Fitting a helical minibinder to PhoU homolog 2

A surface that mixes hydrophobic and charged side chains poses a chemical problem: a binder must cover the greasy patches without leaving the nearby charges stripped of water and unpaired. The largely helical site considered here, on phosphate-specific transport system accessory protein PhoU homolog 2 from Thermotoga maritima, is such a surface.

Target sequence: MNRLLNEKVEEFKKGVLKAGWFIEKMFRNSISSLVERNESLAREVIADEEVVDQMEVEIQEKAMEVLGLFSPIGKPLLTVTAGIRVAELIENIADKCHDIAKNVLELMEEPPLKPLEDIPAMANQTSEMLKFALRMFADVNVEKSFEVCRMDSKVDDLYEKVREELLLYMMESPKYVKRALLLLEIAGNIEIIADYATNIVEVSVYMVQGEAYKCYHDELLLFKKSGGVLFESSD

Starting binder, 82 residues: MTPKLRALKEELLELALEMQEAFFMNKYLGPANAPYSNEQLREIVKRKLDDIMRRVREANPTDEDMADDEELEDLFKEIFGV

Modelled complex:
Amino acid sequence: MNRLLNEKVEEFKKGVLKAGWFIEKMFRNSISSLVERNESLAREVIADEEVVDQMEVEIQEKAMEVLGLFSPIGKPLLTVTAGIRVAELIENIADKCHDIAKNVLELMEEPPLKPLEDIPAMANQTSEMLKFALRMFADVNVEKSFEVCRMDSKVDDLYEKVREELLLYMMESPKYVKRALLLLEIAGNIEIIADYATNIVEVSVYMVQGEAYKCYHDELLLFKKSGGVLFESSD
Amino acid sequence: MTPKLRALKEELLELALEMQEAFFMNKYLGPANAPYSNEQLREIVKRKLDDIMRRVREANPTDEDMADDEELEDLFKEIFGV
Repeated sequence: MNRLLNEKVEEFKKGVLKAGWFIEKMFRNSISSLVERNESLAREVIADEEVVDQMEVEIQEKAMEVLGLFSPIGKPLLTVTAGIRVAELIENIADKCHDIAKNVLELMEEPPLKPLEDIPAMANQTSEMLKFALRMFADVNVEKSFEVCRMDSKVDDLYEKVREELLLYMMESPKYVKRALLLLEIAGNIEIIADYATNIVEVSVYMVQGEAYKCYHDELLLFKKSGGVLFESSD
Repeated sequence: MTPKLRALKEELLELALEMQEAFFMNKYLGPANAPYSNEQLREIVKRKLDDIMRRVREANPTDEDMADDEELEDLFKEIFGV
């Protein structure tokens, strides 16, 4: 019984990780479609969202099967509940990749605004955050987990740099405004995907600690429900 | 272009960035969590746009100055639905 439960929990966890690596590739493809102005790659990303939807359904069904058959407690329960939450985050990331690809198709109706440096830099940082988050879910390292908060802060800083650059382009001519606002939306989606990556790390820490932690600026802090983020009061 | 008219053009473009971010956040947060509805955001855009355009006209712009600002006004209508 316990051996079978452990096998089903590990199978479940592997299913979640498979979906995670699928959306990590999906994210890279969404950015490559922008950089390369590749219509067929953008349409592949759009179609891939339906694949992720199906993966999430299968993950939820597997979770209900494990819960129903074994009624697990302790670490197996935390692992299944964490996997359910991560699957939802994975689907949310896929939805943002889909939105990026749609914006790319709209951008391709007009000539490129100019070579972009800061959006690819944001995307590279966010891709590293996604990889970090999936590795944390696979094999949690609580001591290293707070690094994701600093990585997220770097994405936030790059967003502001993109925003400033886009304002300067719009000042040159009204003809740039629509393309600039589409690029701002793409940058916004990248920032949200990075935030979802921090949530995957937070869920992964919860899976092994049994207590909720949240990024607050550059730090991963214990979160107590009392209307917001709280520092641990034992000091 | 005078420094005043340049600053007003920058105000228009900053408004465009702010409203794009606001509509994006509404999509992300959803109606239950958003502080303003999309219709309320459109009303805010309209009021702010009308005020900036009034100040542009009061600053004695050339026809060339107004061409860009009028094009921007049309883009606000197209993009934000005002």

All structures and outcomes are computed rather than measured, with each effect drawn from a comparison of predicted interfaces. Each design alters the best design so far. Below, residues numbered up to 82 belong to the binder, and higher numbers to the target.

1. R6I and Y28K, at opposite ends of helix 1, bring a predicted loss in complex formation. R6 lies against target M171, which isoleucine hardly reaches. K28 keeps the tyrosine's contact with I192 and adds a salt bridge to D195, but binder K9 and L75 lose some packing. Neither change can be blamed alone, and the starting design stays.

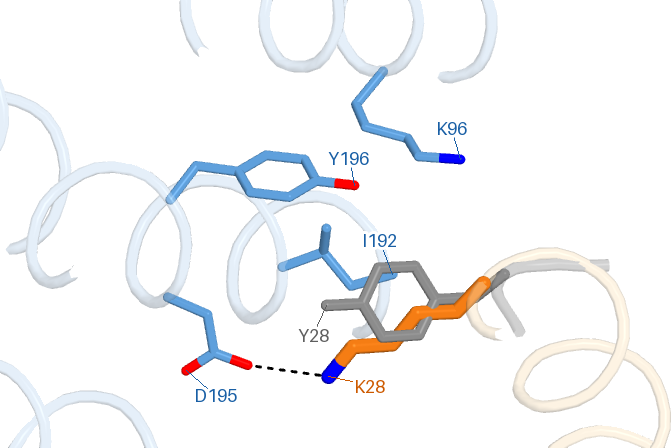
Y28K beside target K96, I192, D195 and Y196, with the old side chain gray, the new one orange and target residues blue. Throughout, dashed lines are the polar contacts of just the one model drawn; the text goes by what most predictions agree on, which may be fewer bonds.

2. Predicted binding by the E71V variant trails that of the starting design. On helix 3, valine touches target P174 as glutamate does, but binder L75 leaves that proline and Q20 loses its hydrogen bond to E185. These losses may outweigh new contacts with S234 and Y159. E71 is retained.

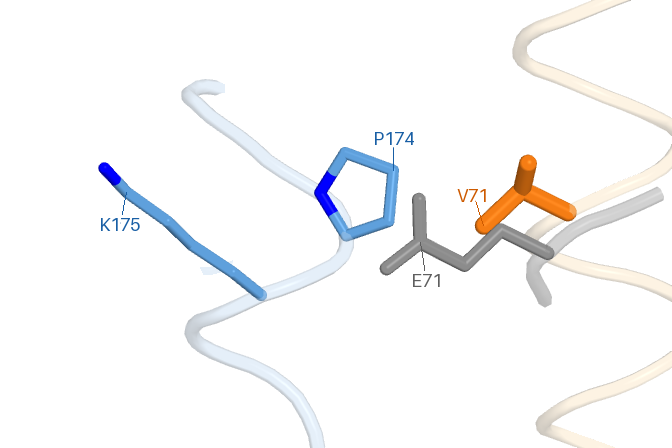
E71V next to target P174 and K175.

3. Q20M and F24L, both on helix 1, leave the binder on par with the starting design in modelled binding. Methionine gives up the glutamine's hydrogen bonds to target E185 and the L181 backbone, and rests on L184 and E185. Leucine keeps E185 and G188 but loses N189 and I192. New packing elsewhere, including binder A16 against L181, may compensate. Neither change is kept.

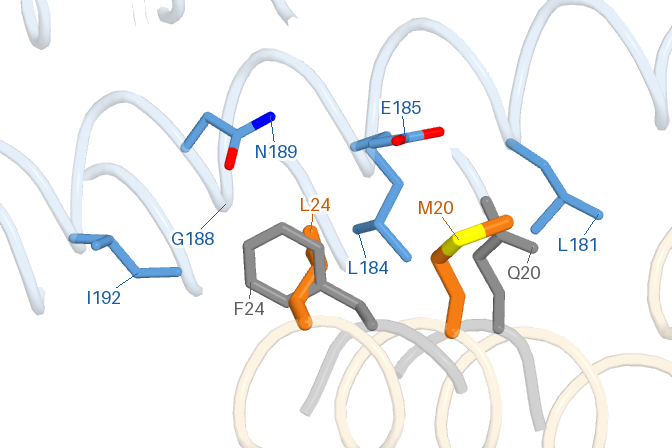
Q20M and F24L among target L181, L184, E185, G188, N189 and I192.

4. With Q20T, engagement with the target is predicted to intensify. Threonine also forfeits both hydrogen bonds, but stays against target L181 and L184, while binder A16 gains L181. A short, branched side chain may fit beside these leucines better than glutamine or methionine, and hydrogen bonds often add little once the cost of shedding water is paid. This becomes the best design so far.

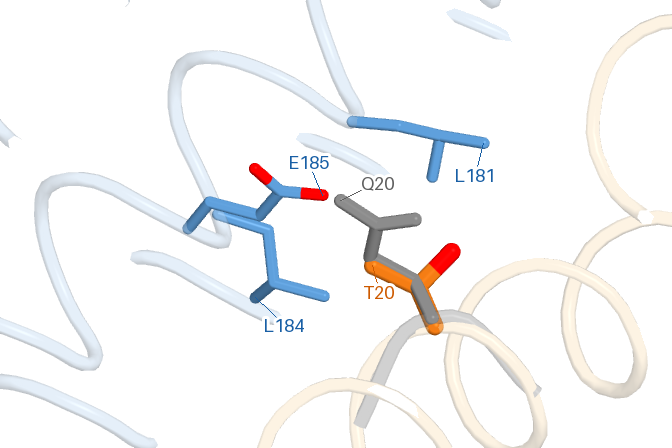
Q20T with target L181, L184 and E185.

5. The computed outcome of F24L alone is no real change in binding. Leucine keeps the ring's contacts with target G188 and I192 and loses N189. Elsewhere, binder Y28 gains a hydrogen bond to D195, while E78 loses its salt bridge to K178. An aromatic ring seems dispensable at position 24, but the change is not adopted.

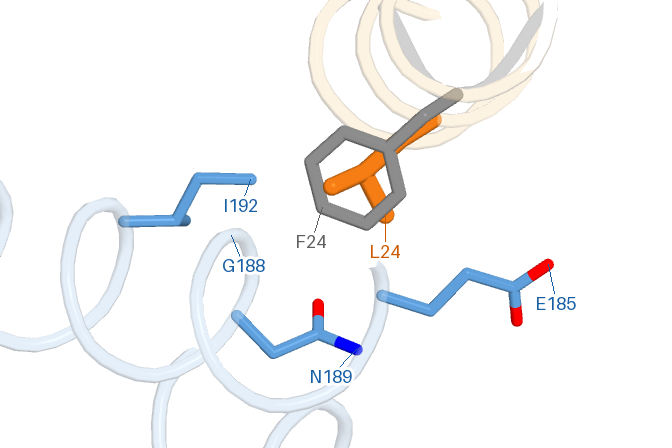
F24L facing target E185, G188, N189 and I192.

6. After A16M, F24L and D68E, the binder is expected to hold the target about as tightly as the best design so far. Methionine extends the alanine's contact with target L181 to V177, and binder F80 also meets L181. However, L24 now touches only E185, and the E78 salt bridge disappears. E68, on helix 3, meets P174 as aspartate does. Gains and losses appear to cancel, and the changes are set aside.

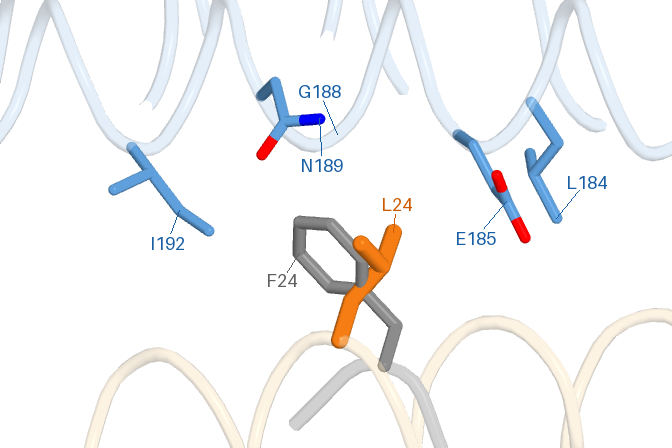
F24L shown with target L184, E185, G188, N189 and I192.

7. The predicted consequence of Y28K with D68E is a loss in complex formation. In this background Y28 lies against both target I192 and Y196; lysine keeps I192 and pairs with D195 but misses Y196. Binder T20 also loses L181, while position 68 still touches P174. The salt bridge may not repay the lost packing, and the Q20T design stands.

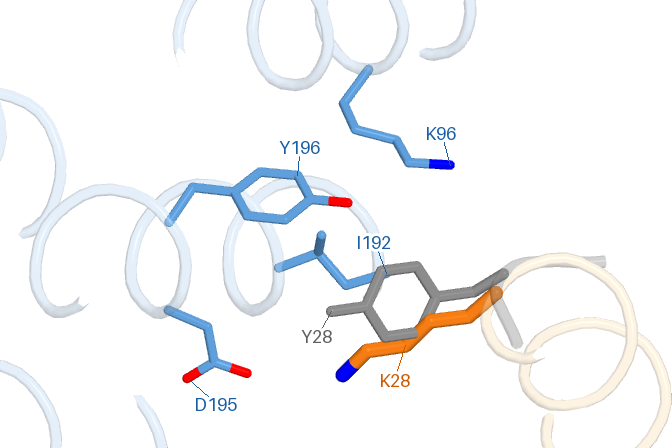
Y28K near target K96, I192, D195 and Y196.

8. Modelled binding by the variant with A16M, F24L and Y28K slightly surpasses that of the best design so far. M16 spans target V177 and L181, binder F80 joins it at L181, and L24 touches only G188. This time K28 pairs with D195 while keeping both I192 and Y196, so its hydrocarbon stem may stand in for the ring. Each change has already appeared in a design that brings no gain, which suggests that context matters. All three are carried forward.

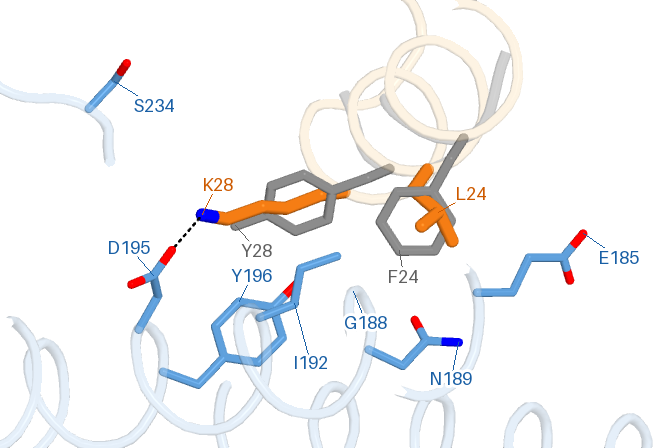
F24L and Y28K along target E185, G188, N189, I192, D195 and Y196.

9. R6I, E10R and D68E give a binder predicted to be on par with the best design so far. I6 again largely withdraws from target M171, and E68 stays on P174. R10 preserves the glutamate's packing against L167 and M171 and adds a salt bridge to E164, but binder E14 now sits near that same negative charge. Attraction and repulsion may offset each other. None of the changes is kept.

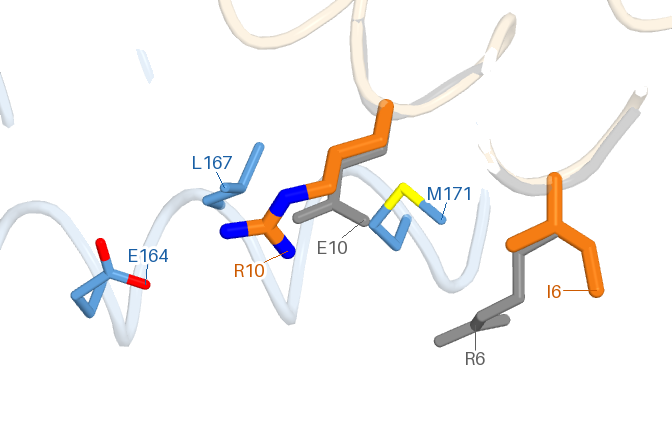
R6I and E10R beside target E164, L167 and M171.

10. With R6I, L13S and K28Y, predicted engagement with the target fades. L13, in the middle of helix 1, covers target L167, M170 and M171, whereas the small, polar serine reaches only M170. Y28 keeps the lysine's packing without its salt bridge, and I6 only grazes M171. Uncovering the hydrophobic patch is a plausible cause, although L13S is not tested alone. Design 8 remains the best so far.

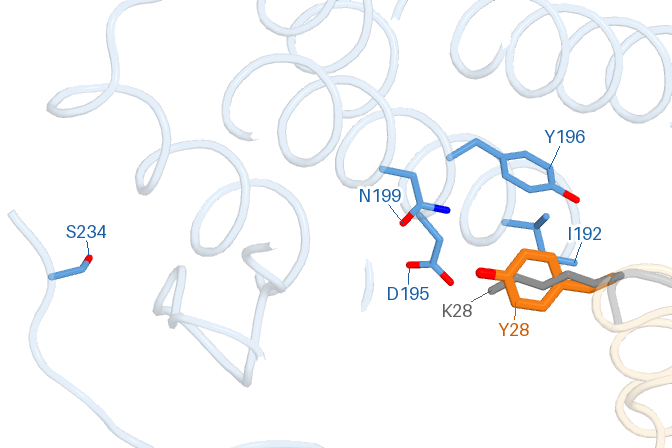
K28Y among target I192, D195, Y196, N199 and S234.

11. The outcome of R6F and K9I is a large predicted loss of binding. Both original helix 1 residues lie against target M171, and K9 donates a hydrogen bond to its backbone, which an isoleucine side chain cannot do. That bond may help anchor the helix, but the variant cannot be placed reliably, so there are no new contacts to interpret. Both changes are dropped.

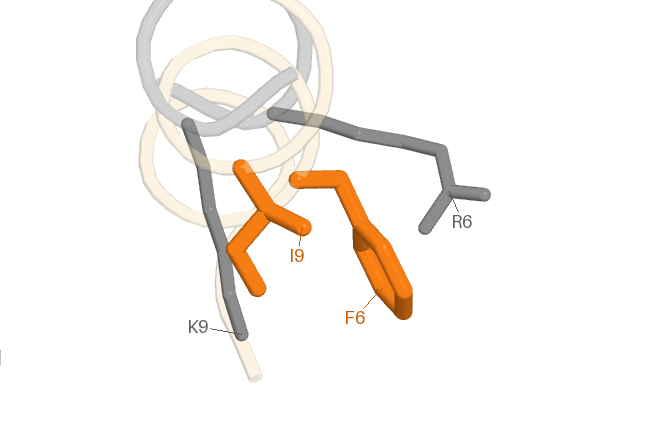
R6F and K9I, with the old binder laid onto the new pose and no target residue near enough to draw.

12. After K9V and E21Y, the binder is expected to hold the target far more loosely than design 8 does. Valine likewise cannot supply the K9 hydrogen bond. E21, further along helix 1, hydrogen bonds to target Y159 and pairs with R163, and a bulky, neutral tyrosine cannot replace that charge. Either loss could matter, as the variant's position is uncertain. Neither change is kept.

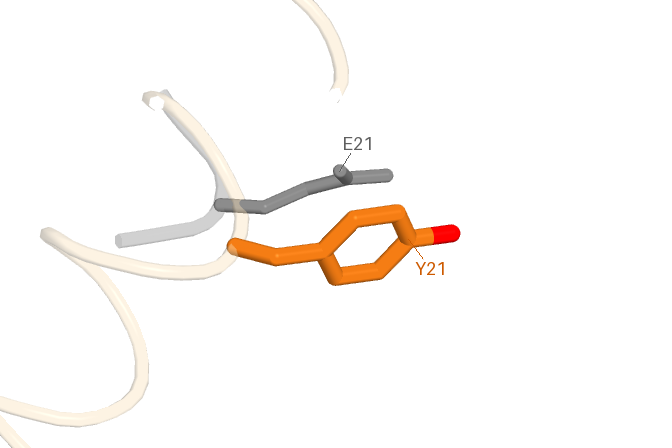
E21Y, with the old binder superimposed on the new pose and no target residue within drawing range.

13. E14V, E21F and L24Y together bring a large computed loss in complex formation. E14 and E21, two turns apart, both form salt bridges with target R163, and their hydrophobic replacements cannot. Tyrosine also adds bulk where leucine meets G188. An unpaired R163 is a reasonable explanation, but no dependable pose is available to confirm it. Design 8 is retained.

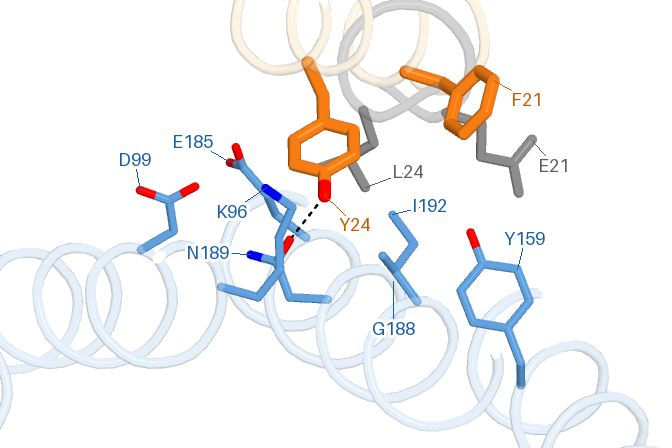
E21F and L24Y with target residues including Y159, E185, G188 and I192.

14. Predicted binding by the variant with E18D, K28F and D68E falls far behind that of design 8. On helix 1, D18 forms a salt bridge with target R163, which E18 scarcely contacts. F28 keeps I192 and Y196 but cannot pair with D195. E68 stays on P174, while binder L75 loses that proline and F80 loses L181. These losses may contribute, but the contacts do not explain so large a drop. The changes are discarded.

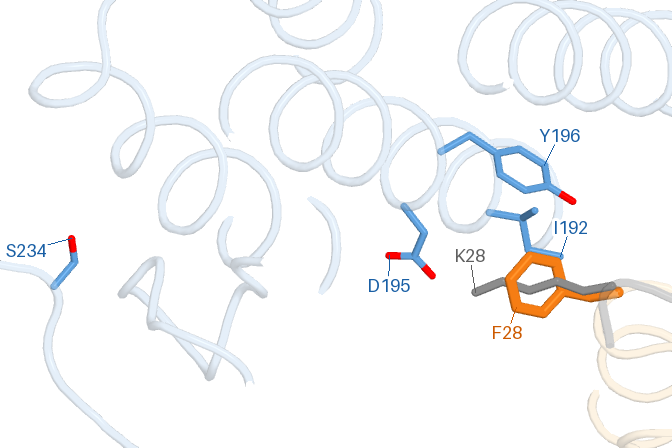
K28F beside target I192, D195, Y196 and S234.

15. D68E and D69F, neighbors on helix 3, make the binder slightly superior to the best design so far in modelled binding. Position 68 touches target P174 before and after, and position 69 has no consistent target contact in either form. The contacts do not account for the gain, and neither change can take the credit alone. Both are carried forward.

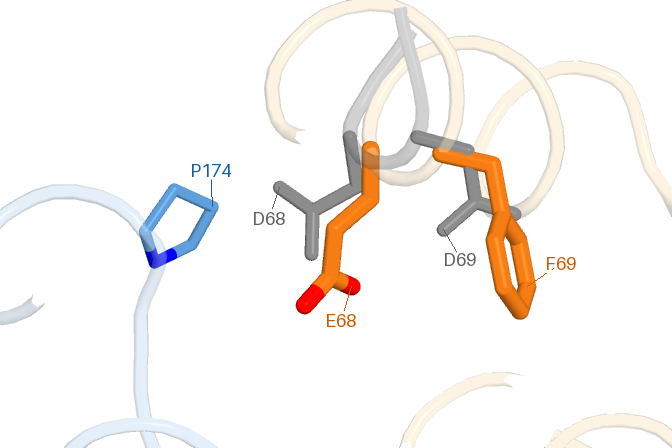
D68E and D69F shown with target P174.

16. With L24Y, engagement with the target is predicted to remain steady. Leucine touches only target G188, whereas tyrosine also reaches E185 and I192 and hydrogen bonds to Y159. Binder A22 and M25 gain contacts with F231, but R6 loses M171 and T20 loses E185. Additional contacts need not improve an interface, and L24 is kept.

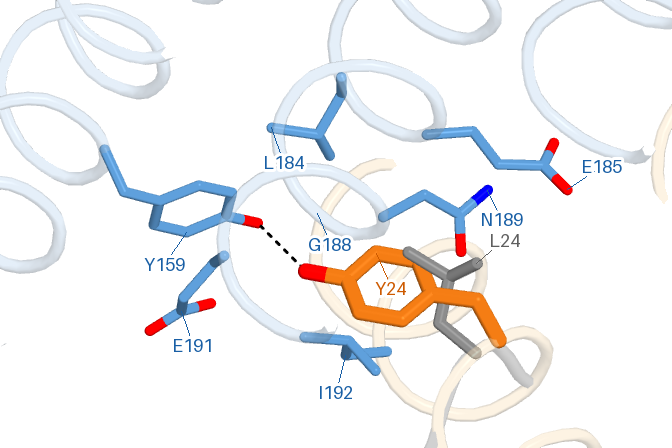
L24Y among target residues including Y159, E185, G188 and I192.

Design 15 is the best overall. It carries A16M, Q20T, F24L, Y28K, D68E and D69F, and is predicted to bind far better than the starting design, with a confidently modelled interface.

Final sequence: MTPKLRALKEELLELMLEMTEAFLMNKKLGPANAPYSNEQLREIVKRKLDDIMRRVREANPTDEDMAEFEELEDLFKEIFGV

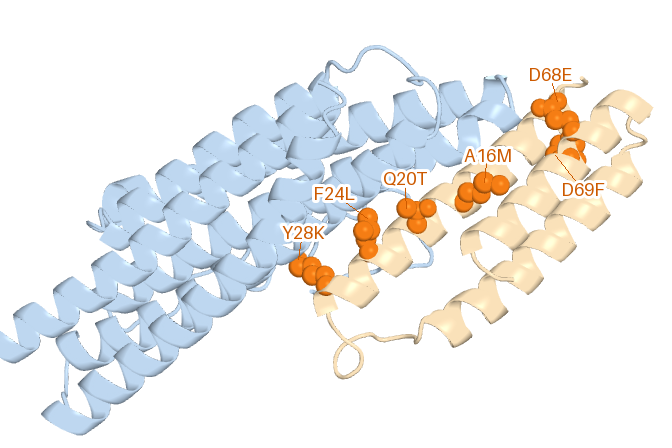
The whole final complex, with the target pale blue, the binder pale orange and side chains that differ from the start as orange spheres.

The predictions favor a helix 1 that matches the target's chemistry along its length. Hydrophobic L13, M16 and L17 cover the patch formed by target L167, M170, M171, V177, L181 and L184. Beside them, compact threonine is preferred to glutamine at position 20, the only gain traced to a single change. Polar partners surround this core: K9 for the M171 backbone, E14 and E21 for R163, and K28 for D195, although that lysine is favored only in company with M16 and L24. Position 24 accepts phenylalanine, leucine or tyrosine. Helix 3 adds packing around target P174 and L181, with glutamate preferred to valine at position 71.

The predictions disfavor combinations that put hydrophobic residues in place of K9 or the glutamates facing R163, shrink L13 to serine, or trade an established K28 for an aromatic ring. Those warnings rest on grouped changes, and they come with a broader one: a new salt bridge or hydrogen bond must be weighed against what is lost elsewhere.